# Side-chain substitutions in a nanobody against a helix-turn-helix protein

A surface that mixes charged and nonpolar side chains poses a chemical problem: a binder must cover the nonpolar groups while leaving the charges with either water or a suitable partner. The target here, a helix-turn-helix type 11 domain-containing protein from Gammaproteobacteria, presents such a surface, mostly on helices. Every structure and every conclusion about binding below comes from computational prediction, not measurement.

Target sequence: MNISSDAKKKFDIIHVLSRTKKPTLQYISNETGIPESTLKRQIANLRNEYGMSISFVRDDDAEGKGRLGFYILHDWGIIDRTEFMQHYLKIDGYIR

Starting nanobody: QVQLVESGGGLVQPGGSLRLSCAASGFTLSDYGISWVRQAPGEGFEWVSSIFPDGLVIDGDSAKGRFTTSRDDAKNTLYLQMSNLQPEDTGVYYCATMGLFNGKLGYGSWGQGTQVTVSS

Here is the predicted structure of the unmutated complex.
């Protein structure tokens, strides 16, 4: 399976957002191997290129000035969730 | 002490049915995407279906129309109801948390598996 490195990053982010309840930026970074600054840019690109509605919800109750929070994928934009996941889970074919 | 334990496998005749269970402890199933995967003798792993935190179930090709995945949040347990079983469905069935490992698709926590045998 050969997909571009940039496409792979976007698909991995979408995957993590879809199968994790309240993922933090750090959690997504650890799962995907993508640095946090690059993740923020890629999430912005998902909004712009795919029309996805992705919000960041701050946890202001935990530490006052919250830099912490989590992402929510509300609307998949131009992507059909079921079709995407069916193909994504088969693209790599890798199971440990 | 994260643990997944599959059960409910057995020997059935073609056309038969089985219900597999996957009991989780040490974490909340509904916080993560969970997959059923299977391995036929001498083969690699095949993705069967997945359930997502919001309850959406997405089936692989082998499951469409025959298998139903569900989750009981109160019991922290995942189920796979299999019907119209055929010999090619023979294998060890696992439940596993979905994950990426340095950008490589994989599974984090696994059970020990439960054997399903469909004899023709």
């Amino acid at each position: 399976m050969n997909i571009s490195s940039d496409a792979k990053k976007k698909f991995d982010i979408i995957h993590v957002l879809s199968r994790t309840k309240k993922p933090t930026l750090q959690y997504i970074s650890n799962e995907t191997g993508i640095p946090e600054s690059t993740l923020k840019r890629q999430i912005a690109n998902l909004r712009n290129e795919y029309g996805m509605s992705i919000s960041f919800v701050r946890d202001d109750d935990a530490e006052g000035k919250g830099r912490l929070g989590f992402y929510i994928l509300h609307d998949w934009g131009i992507i059909d969730r079921t079709e995407f996941m069916q193909h994504y889970l088969k693209i790599d074919g890798y199971i440990r | 002490q994260v643990q997944l334990v599959e059960s409910g496998g057995g020997l059935v005749q073609p056309g038969g049915s089985l219900r597999l269970s996957c009991a989780a402890s040490g974490f909340t199933l509904s916080d993560y995407g969970i997959s059923w995967v299977r391995q036929a003798p001498g083969e690699g792993f095949e993705w069967v279906s997945s359930i997502f935190p919001d309850g959406l179930v997405i089936d692989g090709d082998s499951a469409k129309g025959r298998f139903t995945t569900s989750r009981d949040d109160a019991k922290n347990t995942l189920y796979l109801q299999m019907s119209n079983l055929q010999p090619e469905d023979t294998g060890v069935y696992y439940c596993a948390t979905m994950g990426l490992f340095n950008g490589k698709l994989g599974y984090g926590s696994w059970g020990q598996g439960t054997q399903v045998t469909v004899s023709s």

Numbering is sequential along each chain and follows no antibody scheme. The nanobody initially lays CDR1 against the target's Arg19 to Lys21, CDR2 against both that segment and the helix bearing Arg81 to Gln86, and CDR3 near Asp12, His15 and Glu31. Its framework meets the target's Leu89, Lys90 and Ile95.

Substitutions are always in the binder. Each design is compared with the parent sequence, the best obtained up to that point, and is carried forward only if it improves on it.

## F101L

The predicted outcome of F101L for engagement of the target is essentially no change. In CDR3, Phe101 only grazes the target's Glu31 and Arg96, whereas leucine packs against Ile91 and Tyr94. The binder's Leu100 and Gly103 lose backbone hydrogen bonds, which may offset this nonpolar contact.

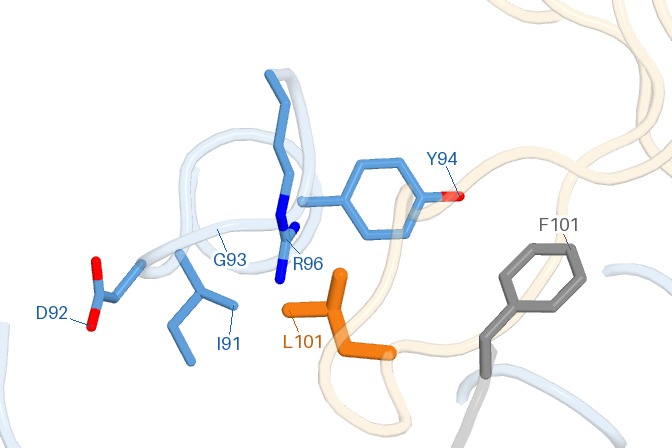
F101L near the target's Ile91 and Tyr94, with the old binder laid onto the new pose, the old side chain gray, the new one orange and target residues blue. The close-ups each come from a single predicted structure, whose polar contacts are dashed; the description keeps to bonds found in a majority of the models.

## S50G + D54Y + G99P + G103Y

This variant's predicted affinity probably sinks below that of the parent sequence. In CDR2, Tyr54 rests on the target's Lys21 but cannot reproduce the aspartate's salt bridge to Arg81, and Gly50 makes no stable contact. In CDR3, Pro99 meets the target's Asp92, while Tyr103 forfeits a backbone hydrogen bond to Lys8. The lost polar pairings are plausible causes, although none is isolated.

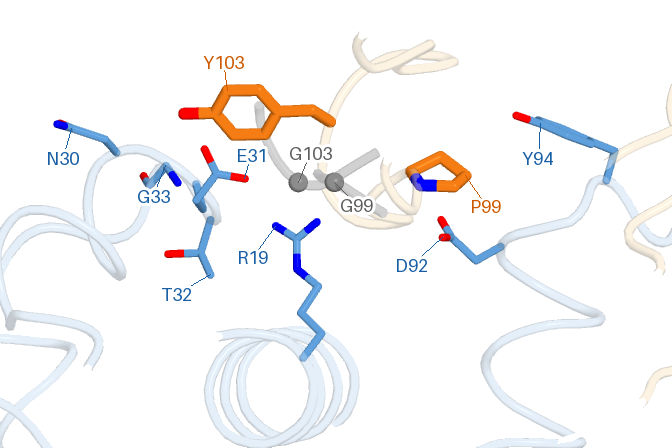
G103Y and G99P, with the target's Arg19, Glu31 and Asp92.

## G33D + F52N + D59T + G99W

Computationally, the binder carrying these substitutions binds far less favorably than the parent sequence. No reliable pose emerges, so new contacts cannot be described. Previously, the binder's Gly33 and Asp59 hydrogen-bond through their backbones to Arg19 and Gln86, Phe52 covers Ser18, Arg19 and Met85, and Gly99 makes only glancing contact. Disturbing several anchors together may explain the collapse.

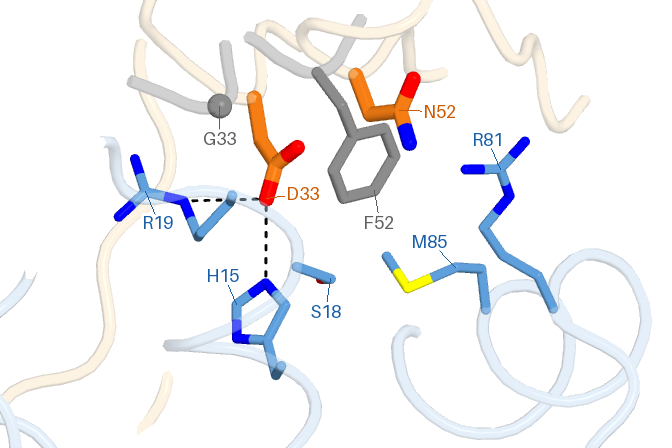
F52N and G33D, with the target's Ser18, Arg19 and Met85.

## P53Q + M98F

P53Q + M98F is a probable impairment of predicted binding. In CDR2, Gln53 keeps proline's contact with the target's Arg19 but loses Thr20. In CDR3, Phe98 retains only Leu89 from methionine's reach across His15, Arg19 and Leu89, perhaps because a rigid ring adapts less readily. The backbone bond between the binder's Gly33 and Arg19 also disappears.

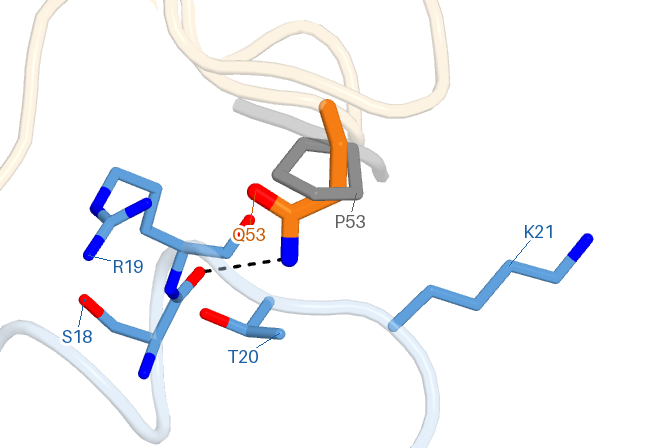
P53Q beside the target's Arg19 and Thr20.

## L100H

Applied to this binder, L100H is predicted to be beneficial, and it enters the parent sequence. Leu100 of CDR3 lies against the target's Asp12, His15, Glu31 and Thr32, polar surroundings for a hydrocarbon. Histidine preserves most of this packing and the backbone bond to Glu31, while adding hydrogen bonds to Asp12, Arg19 and Tyr88. Its ring can both donate and accept hydrogen bonds, which probably suits this patch of mixed charge.

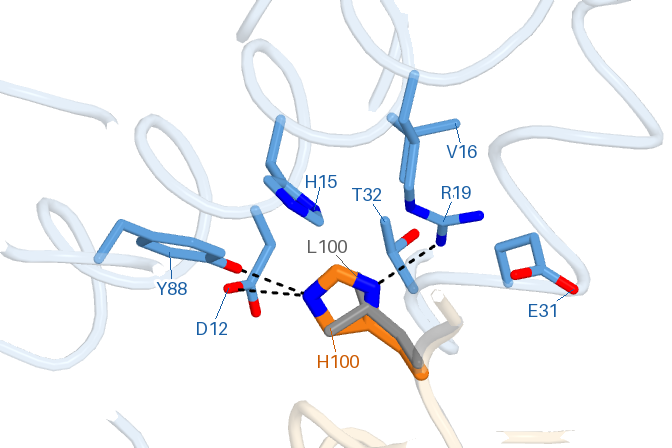
L100H among the target's Asp12, His15, Arg19, Glu31 and Tyr88.

## Y32L

Y32L leaves modelled engagement of the target about where it was. Tyr32 of CDR1 packs against the target's Thr20, whereas leucine merely brushes Arg19, Thr20 and Tyr27. The binder's His100 also loses its hydrogen bond to Asp12. The aromatic ring appears dispensable, but the parent sequence retains it.

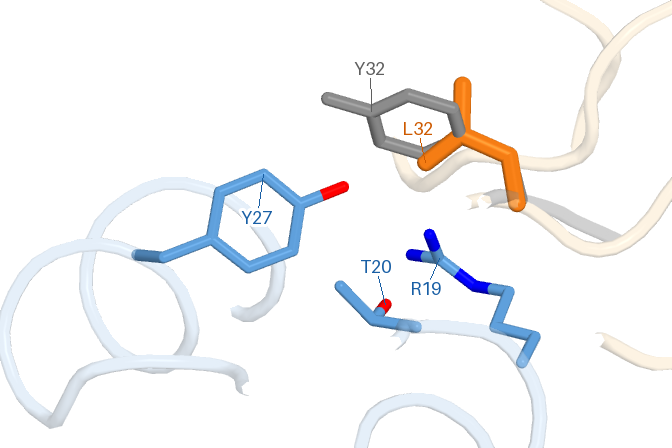
Y32L near the target's Arg19, Thr20 and Tyr27.

## P53N + L56F + F101Y + L105V

The computed affinity of this variant probably falls below that of the parent sequence. Asn53 loosens the packing against the target's Arg19 and Thr20, while Phe56 maintains contact with Arg81. Tyr101 gives up the hold that phenylalanine has in this parent on the target's Tyr94 and Ile95, and the shorter Val105 keeps Tyr88 but loses Ile91. Reduced packing across CDR2 and CDR3 may account for the result.

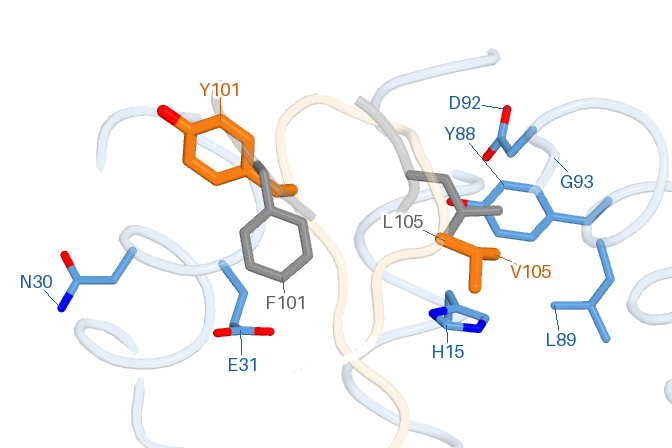
L105V and F101Y, with the target's Glu31, Tyr88 and Leu89.

## S30A

In the computation, the binder carrying S30A binds comparably to the parent sequence. Ser30 of CDR1 scarcely reaches the target's Lys21, and alanine has no persistent partner. The hydroxyl therefore seems to contribute little at this edge of the interface.

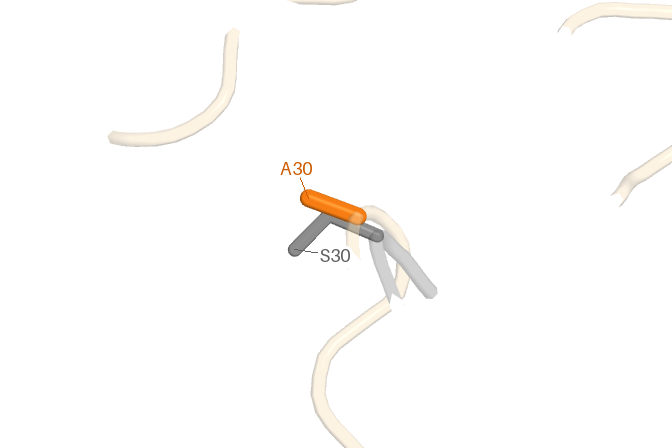
S30A, with no target residue close enough to be drawn.

## F52W + H100E

For predicted binding, F52W + H100E is a large impairment. Trp52 covers the same target residues as phenylalanine: Ser18, Arg19, Met85 and Leu89. Glu100, however, loses all of histidine's hydrogen bonds, and the pose shifts. A carboxylate is plausibly unwelcome near the target's Asp12 and Glu31, although tryptophan's added bulk may share responsibility.

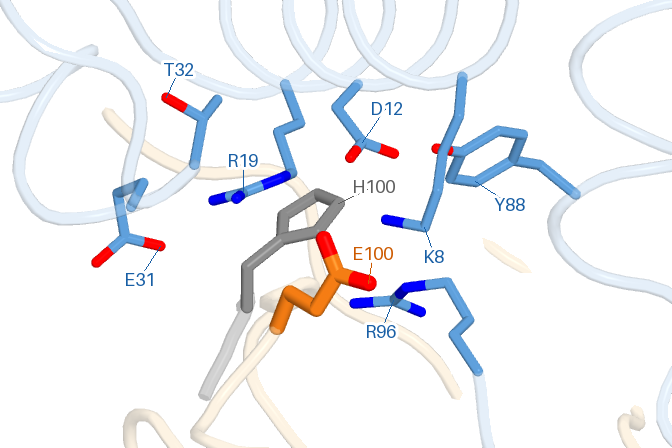
H100E, with the target's Asp12, Arg19, Glu31 and Tyr88.

## L56F + I58V + F101I + K104R

Together, these substitutions are predicted to benefit binding, and all are carried forward. In CDR2, Phe56 extends its packing from the target's Arg81 to Thr82, while the smaller Val58 relinquishes Thr82 and Leu89 but keeps Met85 and Gln86. In CDR3, Ile101 retains only the target's Ile95, and Arg104 loses lysine's contact with Tyr94. The larger and smaller CDR2 side chains may fit the helix better as a pair, but the contacts, mostly losses, do not establish why the design improves.

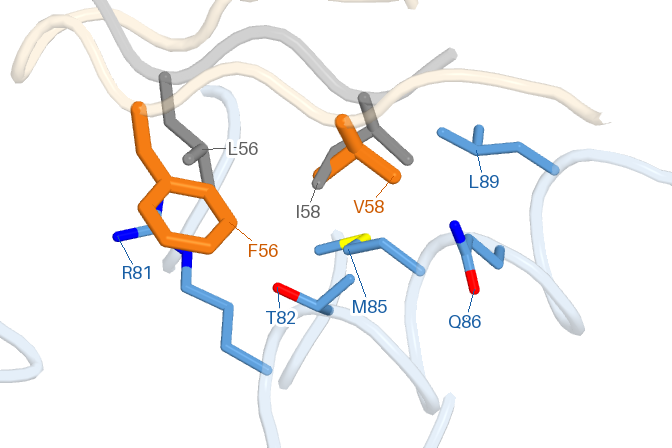
I58V and L56F against the target's Arg81, Thr82, Met85 and Gln86.

## G33D + H100R

The modelled outcome of G33D + H100R is a large loss of engagement. Both residues find partners: Asp33 forms a salt bridge with the target's Arg19, and Arg100 forms one with Asp12. Yet the backbone bond from position 33 to Arg19 disappears, as does that from the binder's Asp31 to Lys21, and Arg100 approaches the like charge of the target's Lys8. The new ion pairs apparently cannot compensate.

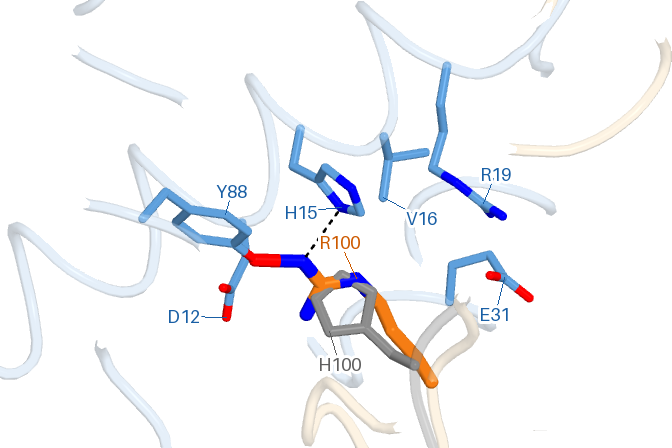
H100R among the target's Asp12, His15, Glu31 and Tyr88.

## P53V

The P53V variant's predicted affinity drops far below that of the parent sequence. Valine still packs against the target's Arg19 and Thr20 and even adds a backbone hydrogen bond to Ser18, so the contacts do not explain the loss. Proline may instead matter by restraining the shape of CDR2, an inference consistent with the glutamine and asparagine designs.

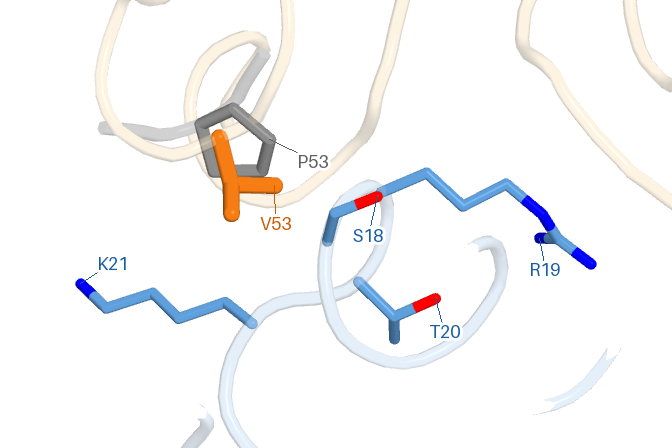
P53V beside the target's Ser18, Arg19 and Thr20.

## D54Y + G106K

Computationally, the binder carrying D54Y + G106K compares unfavorably with the parent sequence. Tyr54 again trades the salt bridge with the target's Arg81 for packing against Lys21. In CDR3, Lys106 reaches the target's Ile95, where glycine has no lasting contact. Both designs containing Tyr54 fare worse, which implicates the missing ion pair without isolating it.

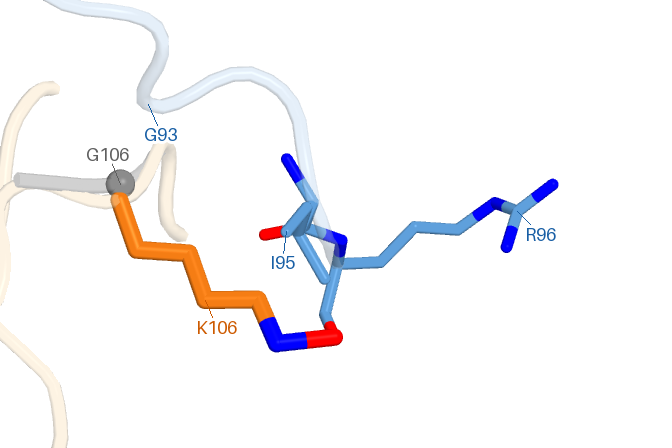
G106K near the target's Ile95 and Arg96.

## G33T + Y107L

G33T + Y107L probably impairs binding in the model. Thr33 keeps the backbone bond to the target's Arg19 and adds one to Ser18, while Leu107 of CDR3 packs against Ile95, which tyrosine only skims. However, the pose shifts, and the binder's Phe52, Asp31 and Trp47 lose packing against Arg19, Lys21 and Lys90, respectively. A side chain at position 33 may crowd a close backbone approach.

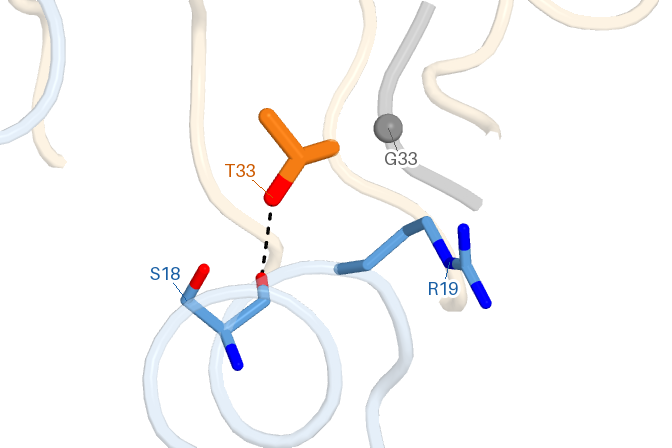
G33T beside the target's Ser18 and Arg19.

## D59N + I101L

Applied to this binder, D59N + I101L is predicted to be neutral. Asn59 of CDR2 preserves the hydrogen bond to the target's Gln86, as expected for a bond made through the binder's backbone. Leu101 loses isoleucine's contact with the target's Ile95, suggesting that this packing is not essential.

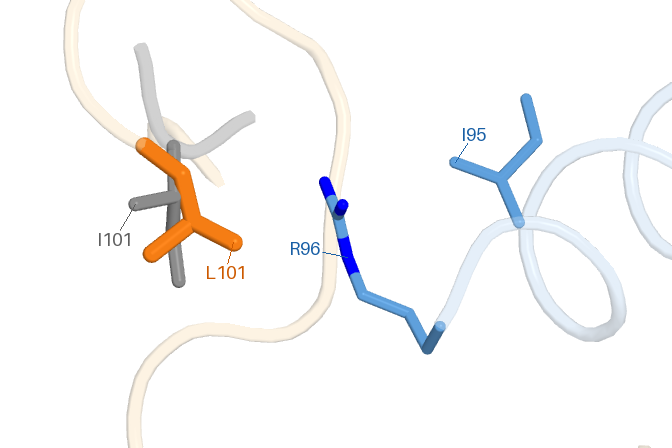
I101L near the target's Ile95 and Arg96.

## S50V

The predicted result of S50V is a loss of engagement. Ser50 of CDR2 lies just within reach of the target's Leu89, and valine makes no stable contact. Nearby, the binder's Trp47 loses Lys90, and Val58 takes over Thr82 from Phe56. Serine may support the arrangement of its neighbors, since Trp47 also loses Lys90 in the design containing Gly50.

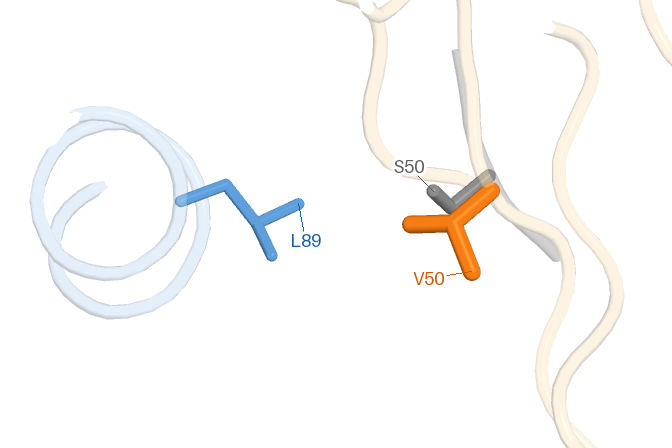
S50V near the target's Leu89.

## Y32L + I101P

This variant's predicted affinity probably rises above that of the parent sequence, which it replaces. Leu32 packs against the target's Thr20, whereas tyrosine in this background only grazes Arg19. Pro101 has no steady partner, but CDR3 rearranges: the binder's Leu105 gains packing against Asp12 and Glu31, while His100 loses its hydrogen bonds to Arg19 and Glu31. Proline may favor a useful loop shape. Y32L alone is neutral in an earlier parent, but neither substitution is isolated in this one.

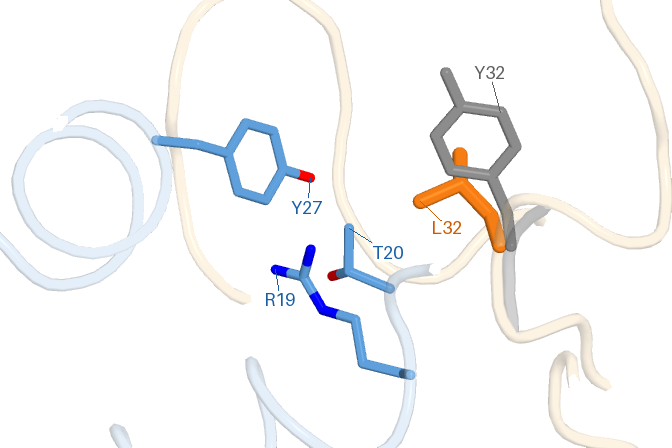
Y32L with the target's Arg19, Thr20 and Tyr27.

## Y107K

In the computation, the binder carrying Y107K binds less favorably than the parent sequence. Tyr107 now packs against the target's Tyr94 and Ile95, and lysine holds neither. The pose shifts, with the binder's Met98 leaving Leu89 and Leu105 leaving Asp12 and Glu31. A flexible, charged side chain is probably a poor replacement for a ring on this nonpolar patch.

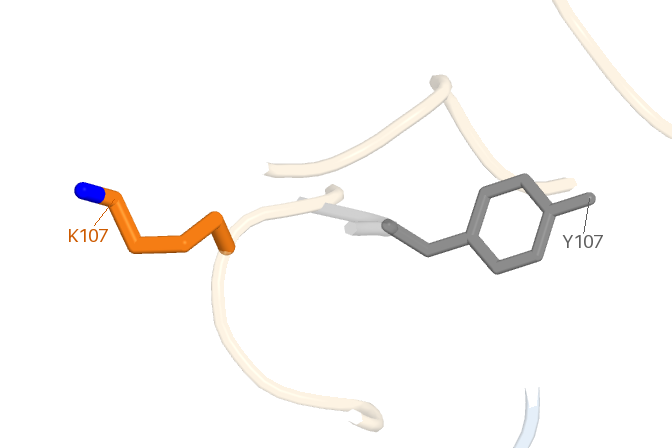
Y107K with the old binder laid onto the new pose and no target residue close enough to be drawn.

## The resulting nanobody

The best design carries Y32L + L56F + I58V + L100H + F101P + K104R. It has a confidently modelled interface and is predicted to bind far better than the starting nanobody.

Final sequence: QVQLVESGGGLVQPGGSLRLSCAASGFTLSDLGISWVRQAPGEGFEWVSSIFPDGFVVDGDSAKGRFTTSRDDAKNTLYLQMSNLQPEDTGVYYCATMGHPNGRLGYGSWGQGTQVTVSS

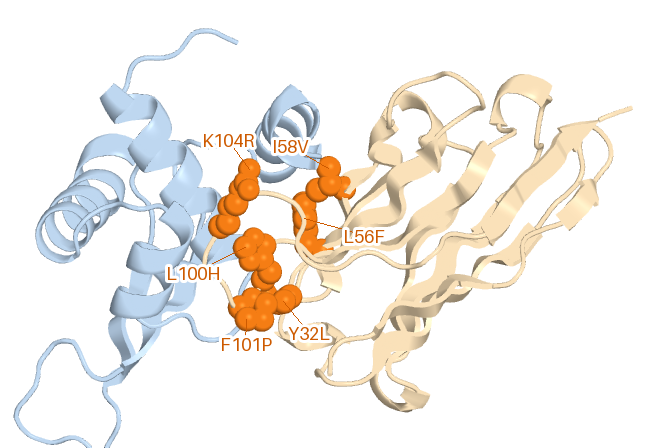
The whole final complex, with the target pale blue, the binder pale orange and side chains that differ from the start as orange spheres.

## What the target wants from a binder

The predictions favor a close backbone approach to the target's Arg19 and Lys21, made by the binder's Gly33 and Asp31, with Leu32 and Pro53 against Thr20. Across the helical face, they favor nonpolar side chains: Phe52 over Ser18, Arg19 and Met85, Phe56 and Val58 along Arg81 to Gln86, and Trp47 and Met98 at Leu89. The binder's acidic Asp54 and Asp61 pair with Arg81 and Lys90, while the rings of Phe45 and Tyr107 cover the target's Ile95.

Near the target's Asp12 and Glu31, histidine is preferred to leucine at binder position 100, although its hydrogen bonds do not persist. In the final model, Leu105 packs there, and the backbones of Gly103 and Arg104 bond to Glu31. Binder positions 30, 59 and 101 appear more tolerant of substitution.

The clearest changes to avoid, each tested alone, are valine in place of Pro53 or Ser50 and lysine in place of Tyr107. Combined substitutions also argue, less directly, against a side chain at position 33, a charged residue at 100 and removal of the acid at 54. Overall, the predictions favor preserving backbone pairing and loop shape over adding contacts at their expense.